A small, acidic protein surface poses a mixed chemical problem: a binder must cover its nonpolar patches while finding partners for the charged and polar groups that it shields from water. Here the target is a heavy metal-associated domain protein from the Terrabacteria group, and the site spans two helices and the neighboring loops and strands. The binder is an antibody Fv. Everything said here about structures and binding comes from computational prediction, not measurement.

Target sequence: MSKLILEIDGMSCSNCVRHVEAALLDVDGVDVLEVEVGRAVVDTEVDEDTLRDALEEVGYELVSIED

Starting binder: VH: EVQLVESGGGLVQPGGSLRLSCAASGFTSRLYTMNWVRQAPGKGLEWVGEIYKGINEETTHYAESVKGRFTISRDDSKNSLYLQMNSLKTEDTAVYYCARFLVGFLKRRSPEEYADPWGQGTTVTVSS VL: DIVMTQTPLSLSVTPGQPASISCKSSQSLQLLLGRNSLNWVLQKPGQSPQRLIYEASNRDSGVPDRFSGSGSGTDFTLKISRVEAEDVGVYYCMQDYDLYTFGQGTKLEIK

Modelled complex:
Amino acid sequence: MSKLILEIDGMSCSNCVRHVEAALLDVDGVDVLEVEVGRAVVDTEVDEDTLRDALEEVGYELVSIED
Amino acid sequence: EVQLVESGGGLVQPGGSLRLSCAASGFTSRLYTMNWVRQAPGKGLEWVGEIYKGINEETTHYAESVKGRFTISRDDSKNSLYLQMNSLKTEDTAVYYCARFLVGFLKRRSPEEYADPWGQGTTVTVSS
Amino acid sequence: DIVMTQTPLSLSVTPGQPASISCKSSQSLQLLLGRNSLNWVLQKPGQSPQRLIYEASNRDSGVPDRFSGSGSGTDFTLKISRVEAEDVGVYYCMQDYDLYTFGQGTKLEIK
Repeated sequence: MSKLILEIDGMSCSNCVRHVEAALLDVDGVDVLEVEVGRAVVDTEVDEDTLRDALEEVGYELVSIED
Repeated sequence: EVQLVESGGGLVQPGGSLRLSCAASGFTSRLYTMNWVRQAPGKGLEWVGEIYKGINEETTHYAESVKGRFTISRDDSKNSLYLQMNSLKTEDTAVYYCARFLVGFLKRRSPEEYADPWGQGTTVTVSS
Repeated sequence: DIVMTQTPLSLSVTPGQPASISCKSSQSLQLLLGRNSLNWVLQKPGQSPQRLIYEASNRDSGVPDRFSGSGSGTDFTLKISRVEAEDVGVYYCMQDYDLYTFGQGTKLEIK
């Protein structure tokens, strides 16, 4: 399993952290470790496009992924 | 299928305390916040507060009008939401609803999972 | 705190006629990709509130297509193309961008 740091744009609201948290938790195979404004830490083998699609569904942009 | 049922309303004197309960099936998911919303007689809806169990911690937030006097808690093992109301004032007289709000906008969910169900309300009257 | 302002506060409508309710927020409710954190809630007489519209324009399951929501940013509108007797009640806009705030409500009556 790989820990990934997701950089996320569009998190300008006070409710945004839990929107992102909920969206990532809804993805099978993703273990969500942290979410804060602008970033999330997950443990997963799920590909980038799947993570991007989940975030875009709730209005946020995946900017980059770091190992 | 999600049902919310409030209880514990009644008549109380100013300065008194009251504890409301909300029995809710299926509310423990991190996809939702649990909320109290009130409606004074003949008035509009007023959000009272929320409780959300996130990844790291449980958080609560309150409307300014009740902050310091009301406390929201939950017991996941009993599927129950609580509102402890202290130092009650006549302006706290209202029907109190519990409501489940979805925190995300999720694709491919059933109508039940997208729903924001509200209970039927419990009446609190604060009067001398 | 985000303030939600509804106009009008009361409507009296002949059945079959359209109705329009405006909701303005004190700050933008728009998320990236054009999503808006704005909901419309109806409370029929003697009933609990029930959501009609989410994300400004999406109807909840079971809501008739005569109801439509539009708008973005700070200006939102709920329209009923042909009011029916069952549509009476109080309509609230509610923001869920920064916690939750309701507008004052718009009472819809039949005349």

Binder residues carry HC for the heavy chain or LC for the light chain, and residues without a prefix belong to the target. Numbering runs sequentially along each chain and follows no antibody scheme. Each round makes a few swaps in the parent, the best design so far. Because the swaps come together, any explanation resting on one of them is an inference.

Round 1 combines HC F105L, LC L32I and LC D96I, which are predicted to be neutral for binding. The smaller HC L105 only grazes V58, LC I32 keeps G59 but leaves G10, and LC I96 loses a backbone hydrogen bond to N15. New contacts elsewhere, including a salt bridge from LC R35 to E57, may offset these losses. The starting design remains the parent.

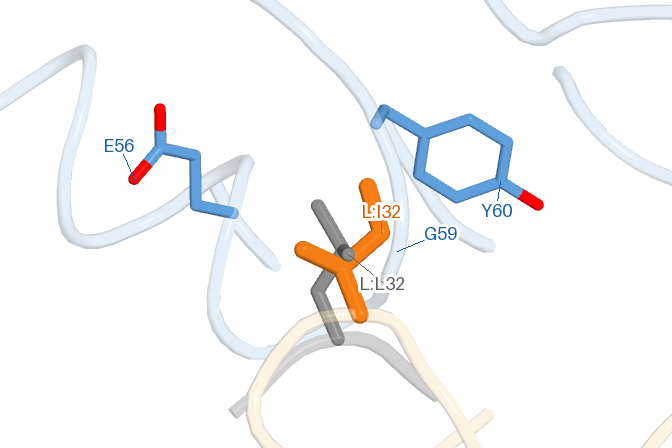
LC L32I is shown near E56, G59 and Y60, with the old binder laid onto the new pose, the old side chain gray, the new one orange and target residues blue. Each close-up shows one of several predicted models, with close polar atoms joined by dashes; the text counts only contacts that most of the models share.

In round 2, the HC R30W and HC G104V variant gains a great deal of predicted affinity. In CDR-H1, arginine lay against L25 alone, whereas tryptophan covers A22, L25 and D26 along one helix face. In CDR-H3, glycine hardly reached H19, whereas valine meets both H19 and V58, bridging the helices. Both swaps plausibly help by burying more surface, and both carry forward.

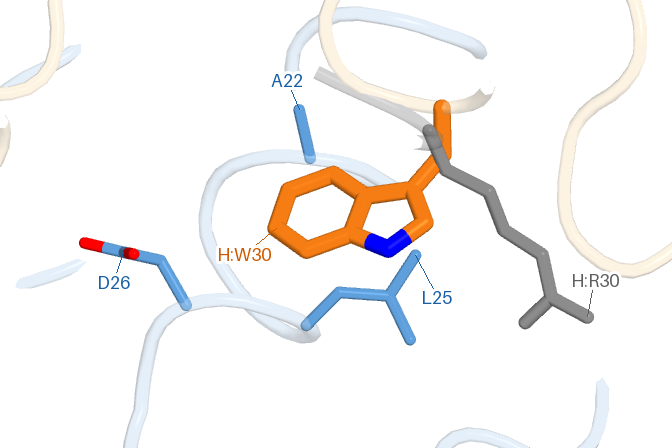
HC R30W is shown beside the target's A22, L25 and D26.

After LC D98F and LC L99F in round 3, the binder is expected to hold the target more loosely than the parent does. In CDR-L3, LC D98 formed hydrogen bonds with the side chain and backbone of S14, but phenylalanine can only rest against it. The backbone bond from LC position 99 shifts from N15 to S14, and LC Y97 loses its backbone pairing with N15. The rings seem a poor match for this polar loop, and the parent stays.

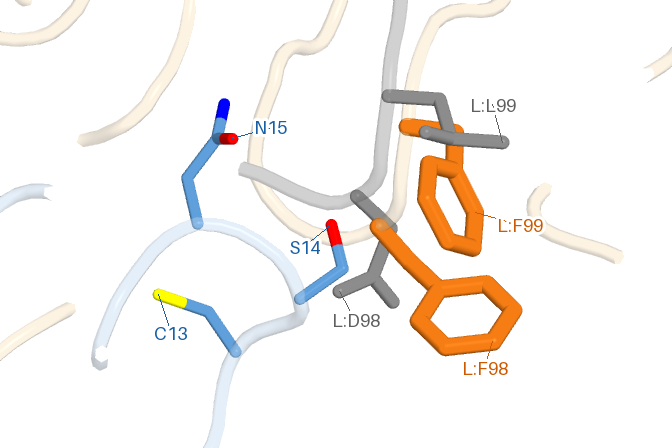
LC D98F and LC L99F are shown with the target's C13, S14 and N15.

Round 4 brings LC R35K and LC D98N, and the prediction is a binder likely tighter than the parent. In CDR-L1, lysine keeps arginine's contact with V58 and adds a hydrogen bond to the backbone of E57, near a helix end where carbonyls tend to welcome a positive donor. Asparagine preserves aspartate's bonds to S14, suggesting that they need no charge. This variant becomes the parent.

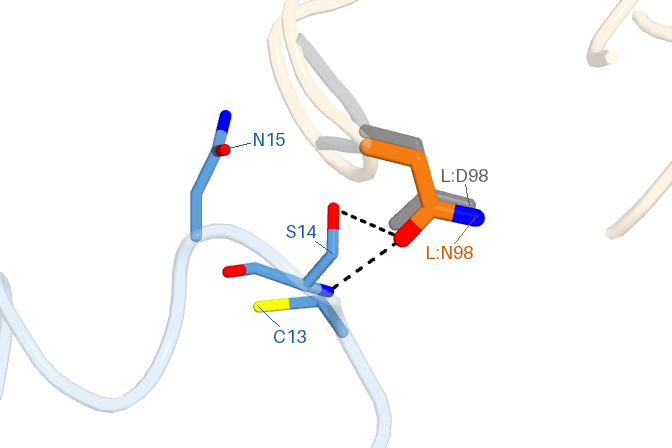
LC D98N is shown next to the target's C13, S14 and N15.

In round 5, LC N98Y and LC L99Y within CDR-L3 are computed to disfavor binding. Both tyrosines lie against S14, and LC Y99 retains a backbone bond to N15, but both positions lose their hydrogen bonds to S14. Tyrosine's hydroxyl probably sits too far out to replace a short polar side chain. Neither swap is kept.

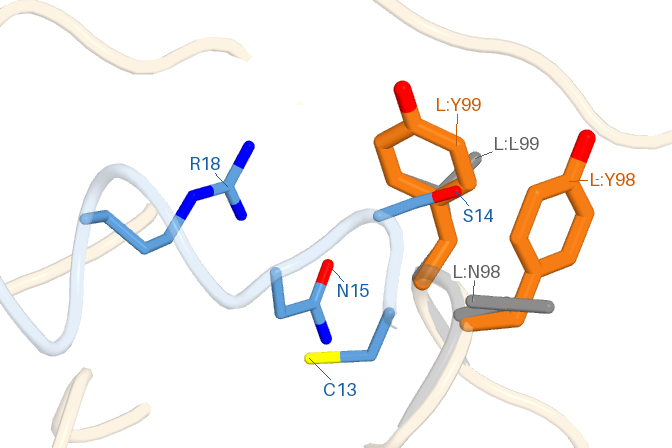
LC N98Y and LC L99Y appear with the target's C13, S14, N15 and R18.

Round 6 pairs HC V104F with HC R109K, a combination predicted to be strongly unfavorable. Lysine maintains the salt bridge to D26. Phenylalanine keeps V58 but trades H19 for A22 and A23, while HC L106 loses A23 and HC K107 no longer nestles against E57. The large ring may be displacing its CDR-H3 neighbors. The parent is unchanged.

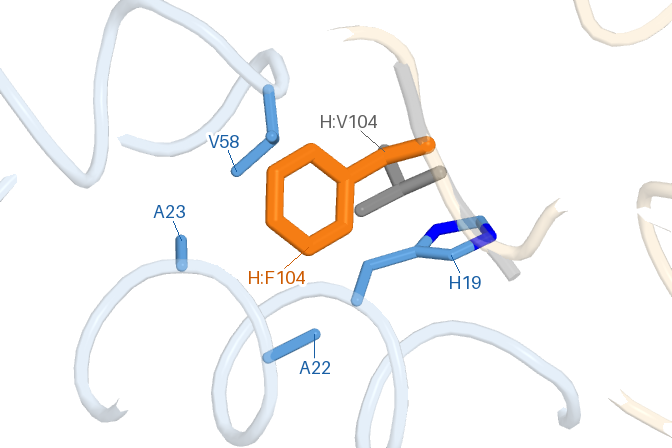
HC V104F is shown among the target's H19, A22, A23 and V58.

In round 7, the variant with LC S37L, LC D96V and LC N98D gains predicted affinity. Where LC S37 had no stable contact, leucine just brushes C13 and H19. LC V96 keeps the backbone bond to N15, and the restored LC D98 engages S14 as asparagine did. A more nonpolar environment near the target loop may help, but these contacts do not clearly explain the gain. All three swaps carry forward.

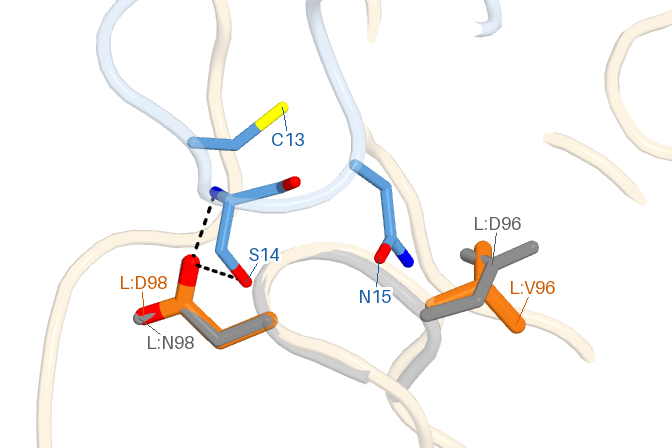
LC N98D and LC D96V are shown by the target's C13, S14 and N15.

With LC K35R and LC D98L in round 8, the modelled binder holds on far more loosely than the parent. Arginine makes the same contacts with E57 and V58 as lysine. Leucine touches C13 and S14 but cannot supply aspartate's hydrogen bonds, so it may cover polar groups without satisfying them. Both swaps are dropped.

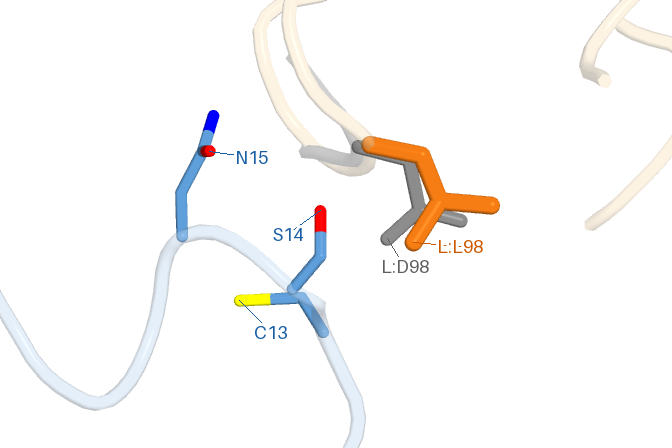
LC D98L appears alongside the target's C13, S14 and N15.

Round 9 introduces HC W30Y and LC L33W, leaving predicted binding on par with the parent. HC Y30 still covers A22 and L25 and now forms a hydrogen bond with D26. LC W33 keeps leucine's contacts with E56 and G59, reaches E61, and bonds to the backbone of Y60 in place of resting against that residue. Meanwhile, LC K35 slips off V58. The changes appear to balance, and the parent stays.

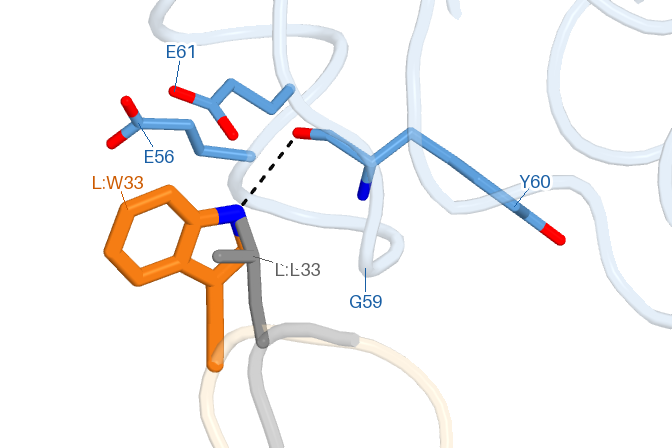
LC L33W is shown with the target's E56, G59, Y60 and E61.

In round 10, HC Y52Q, LC L33R and LC V96N are predicted to disfavor binding strongly. No reliable bound arrangement emerges, so the new contacts are unknown. In the parent, HC Y52 lies against R18 and bonds to E21, LC L33 covers E56, G59 and Y60, and LC V96 makes a backbone bond to N15. Disturbing any of these could matter, and the variant is set aside.

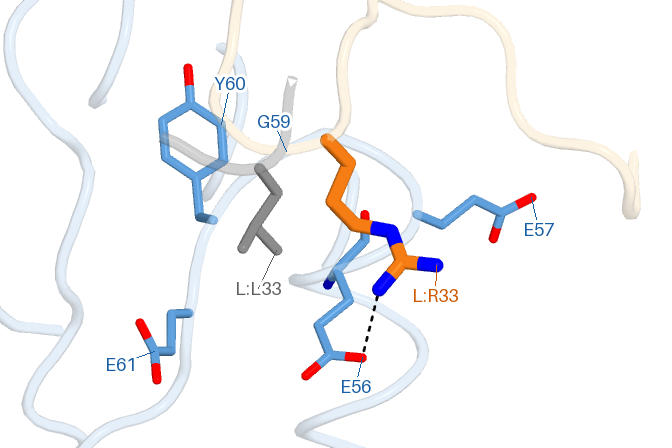
LC L33R is drawn near the target's E56, E57, G59, Y60 and E61.

Round 11 combines LC L31E and LC L33Y, which are computed to be highly unfavorable for binding. Again the binder cannot be placed with confidence. Both parent leucines touch Y60 from CDR-L1, and burying a glutamate there, on an already acidic target, could be costly, though this remains conjecture. The leucines stay.

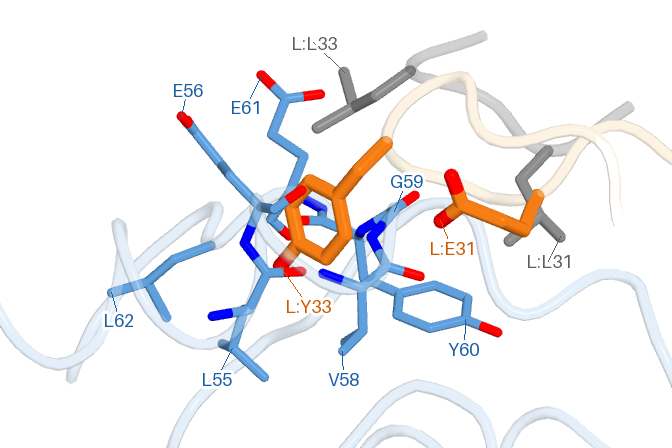
LC L31E and LC L33Y are laid onto the earlier design's pose near the target's E56, V58, G59, Y60 and E61.

In round 12, the HC V104Y and LC V96Y variant suffers a large loss of predicted affinity. HC Y104 retains H19 and V58 and even adds a hydrogen bond to the V58 backbone, while LC Y96 keeps its bond to N15. The contacts explain little, although HC L106 again loses A23, as in round 6, which hints at crowding. Both valines remain.

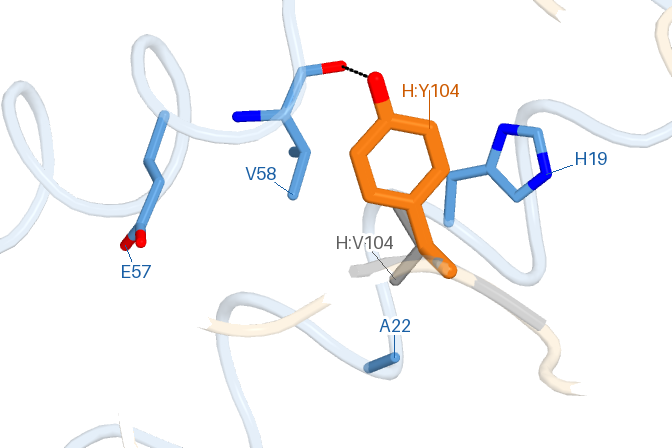
HC V104Y is shown among the target's H19, A22, E57 and V58.

After HC K107D and LC L31F in round 13, the binder is expected to grip much more loosely than the parent. Aspartate preserves lysine's contacts with E57 but puts a negative charge beside that glutamate, where repulsion is likely. LC F31 leaves Y60 for C13 and H19. Elsewhere, HC V103 loses H19 and HC W30 loses D26, suggesting a wider disturbance. Neither swap is kept.

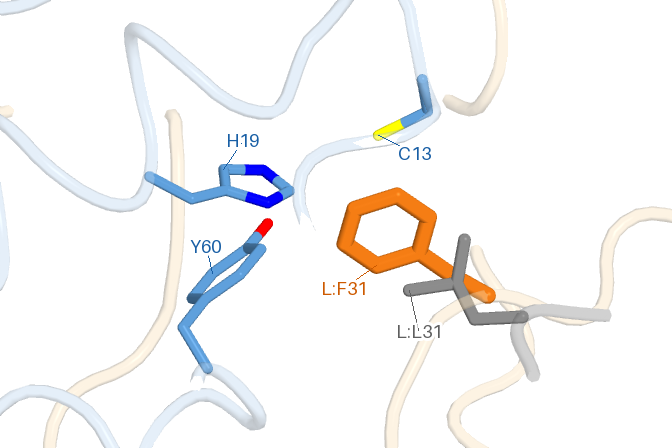
LC L31F is shown with the target's C13, H19 and Y60, with the old binder laid onto the new pose.

Round 14 brings LC L31Y and LC L32I, and the prediction is a binder far looser than the parent. Where leucine touched only Y60, tyrosine also reaches C13, C16 and H19 and bonds to Y60. However, LC I32 keeps G10 without D9, and LC Y97 loses its hold on S12. The added contacts may come at the expense of better ones nearby. The parent stands.

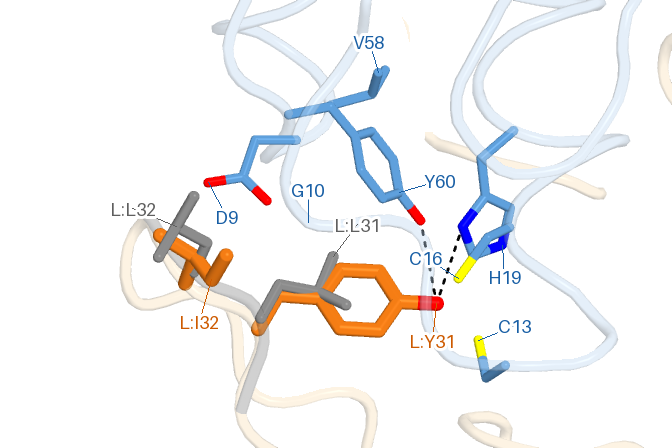
LC L31Y and LC L32I appear with the target's D9, G10, C13, C16, H19 and Y60.

In round 15, HC K107P and LC V96T have a neutral influence on predicted binding. Proline still rests against E57 but, lacking an amide hydrogen, gives up the backbone bond. Threonine, shaped much like valine, keeps the backbone bond to N15. A positive charge at HC position 107 thus seems dispensable. The parent is retained.

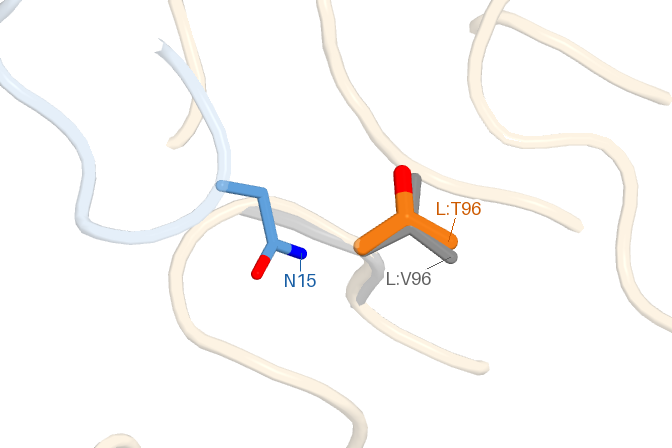
LC V96T is shown beside the target's N15.

Round 16 pairs HC I55V with LC L32P, which is modelled as unfavorable for binding. In CDR-H2, the shorter valine keeps E21, L25 and V32 but no longer reaches E34, while LC P32 keeps G10 and loses D9. New hydrogen bonds from the HC V55 backbone to E21 and from HC N56 to the V35 backbone apparently fail to compensate. Both swaps are discarded.

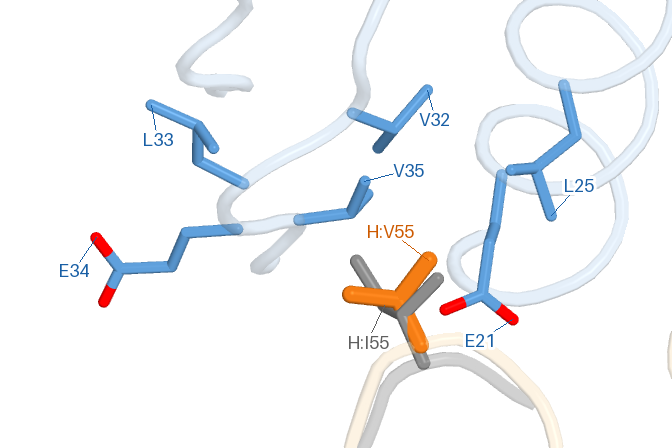
HC I55V is shown with the target's E21, L25 and V32 through V35.

In round 17, the variant with LC L32P, LC K35R and LC Y97F is predicted to lose affinity. Proline again gives up D9, and arginine reproduces lysine's contacts. Phenylalanine still lies against S12 and C13 and pairs with the N15 backbone, but without the hydroxyl it loses the hydrogen bonds to S12, a plausible part of the cost. The parent stays.

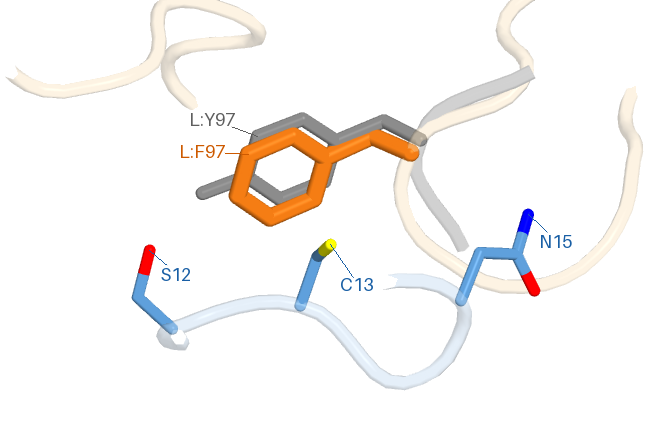
LC Y97F is shown next to the target's S12, C13 and N15.

The best design overall is the one from round 7. It differs from the start by HC R30W, HC G104V, LC R35K, LC S37L and LC D96V, and it is predicted to bind far better, through a confidently modelled interface.

Final binder: VH: EVQLVESGGGLVQPGGSLRLSCAASGFTSWLYTMNWVRQAPGKGLEWVGEIYKGINEETTHYAESVKGRFTISRDDSKNSLYLQMNSLKTEDTAVYYCARFLVVFLKRRSPEEYADPWGQGTTVTVSS VL: DIVMTQTPLSLSVTPGQPASISCKSSQSLQLLLGKNLLNWVLQKPGQSPQRLIYEASNRDSGVPDRFSGSGSGTDFTLKISRVEAEDVGVYYCMQVYDLYTFGQGTKLEIK

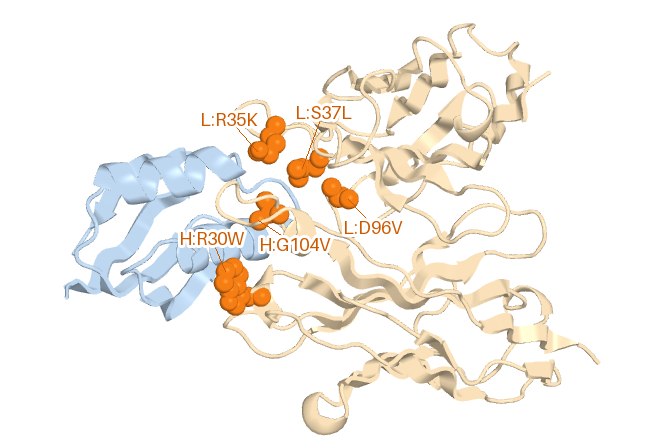
The whole final complex is shown with the target pale blue, the binder pale orange and the side chains that differ from the start as orange spheres.

On this target's helices, the predictions favor nonpolar side chains sized to the available space: tryptophan or tyrosine at HC 30 over A22 and L25, a compact valine at HC 104 between H19 and V58, and support from HC I55, HC V103 and HC L106. Around them, HC E50 pairs with R18, HC Y52 with E21, HC R109 with D26, and LC K35 with the backbone of E57.

Along the loop from S12 toward N15, they favor well-placed hydrogen bonds, from tyrosine at LC 97 and aspartate or asparagine at LC 98, alongside valine or threonine at LC 96 and leucine at LC 37. Leucines at LC 31 to 33 cover the patch around G10 and Y60, although tryptophan is tolerated at LC 33.

With the caution that no swap is tested alone, the predictions argue against aromatic rings at HC 104, LC 31 or LC 99, bulky or nonpolar residues at LC 98, and negative charge at HC 107 or LC 31. They favor added bulk mainly where it fills open space and leaves the neighboring hydrogen bonds intact.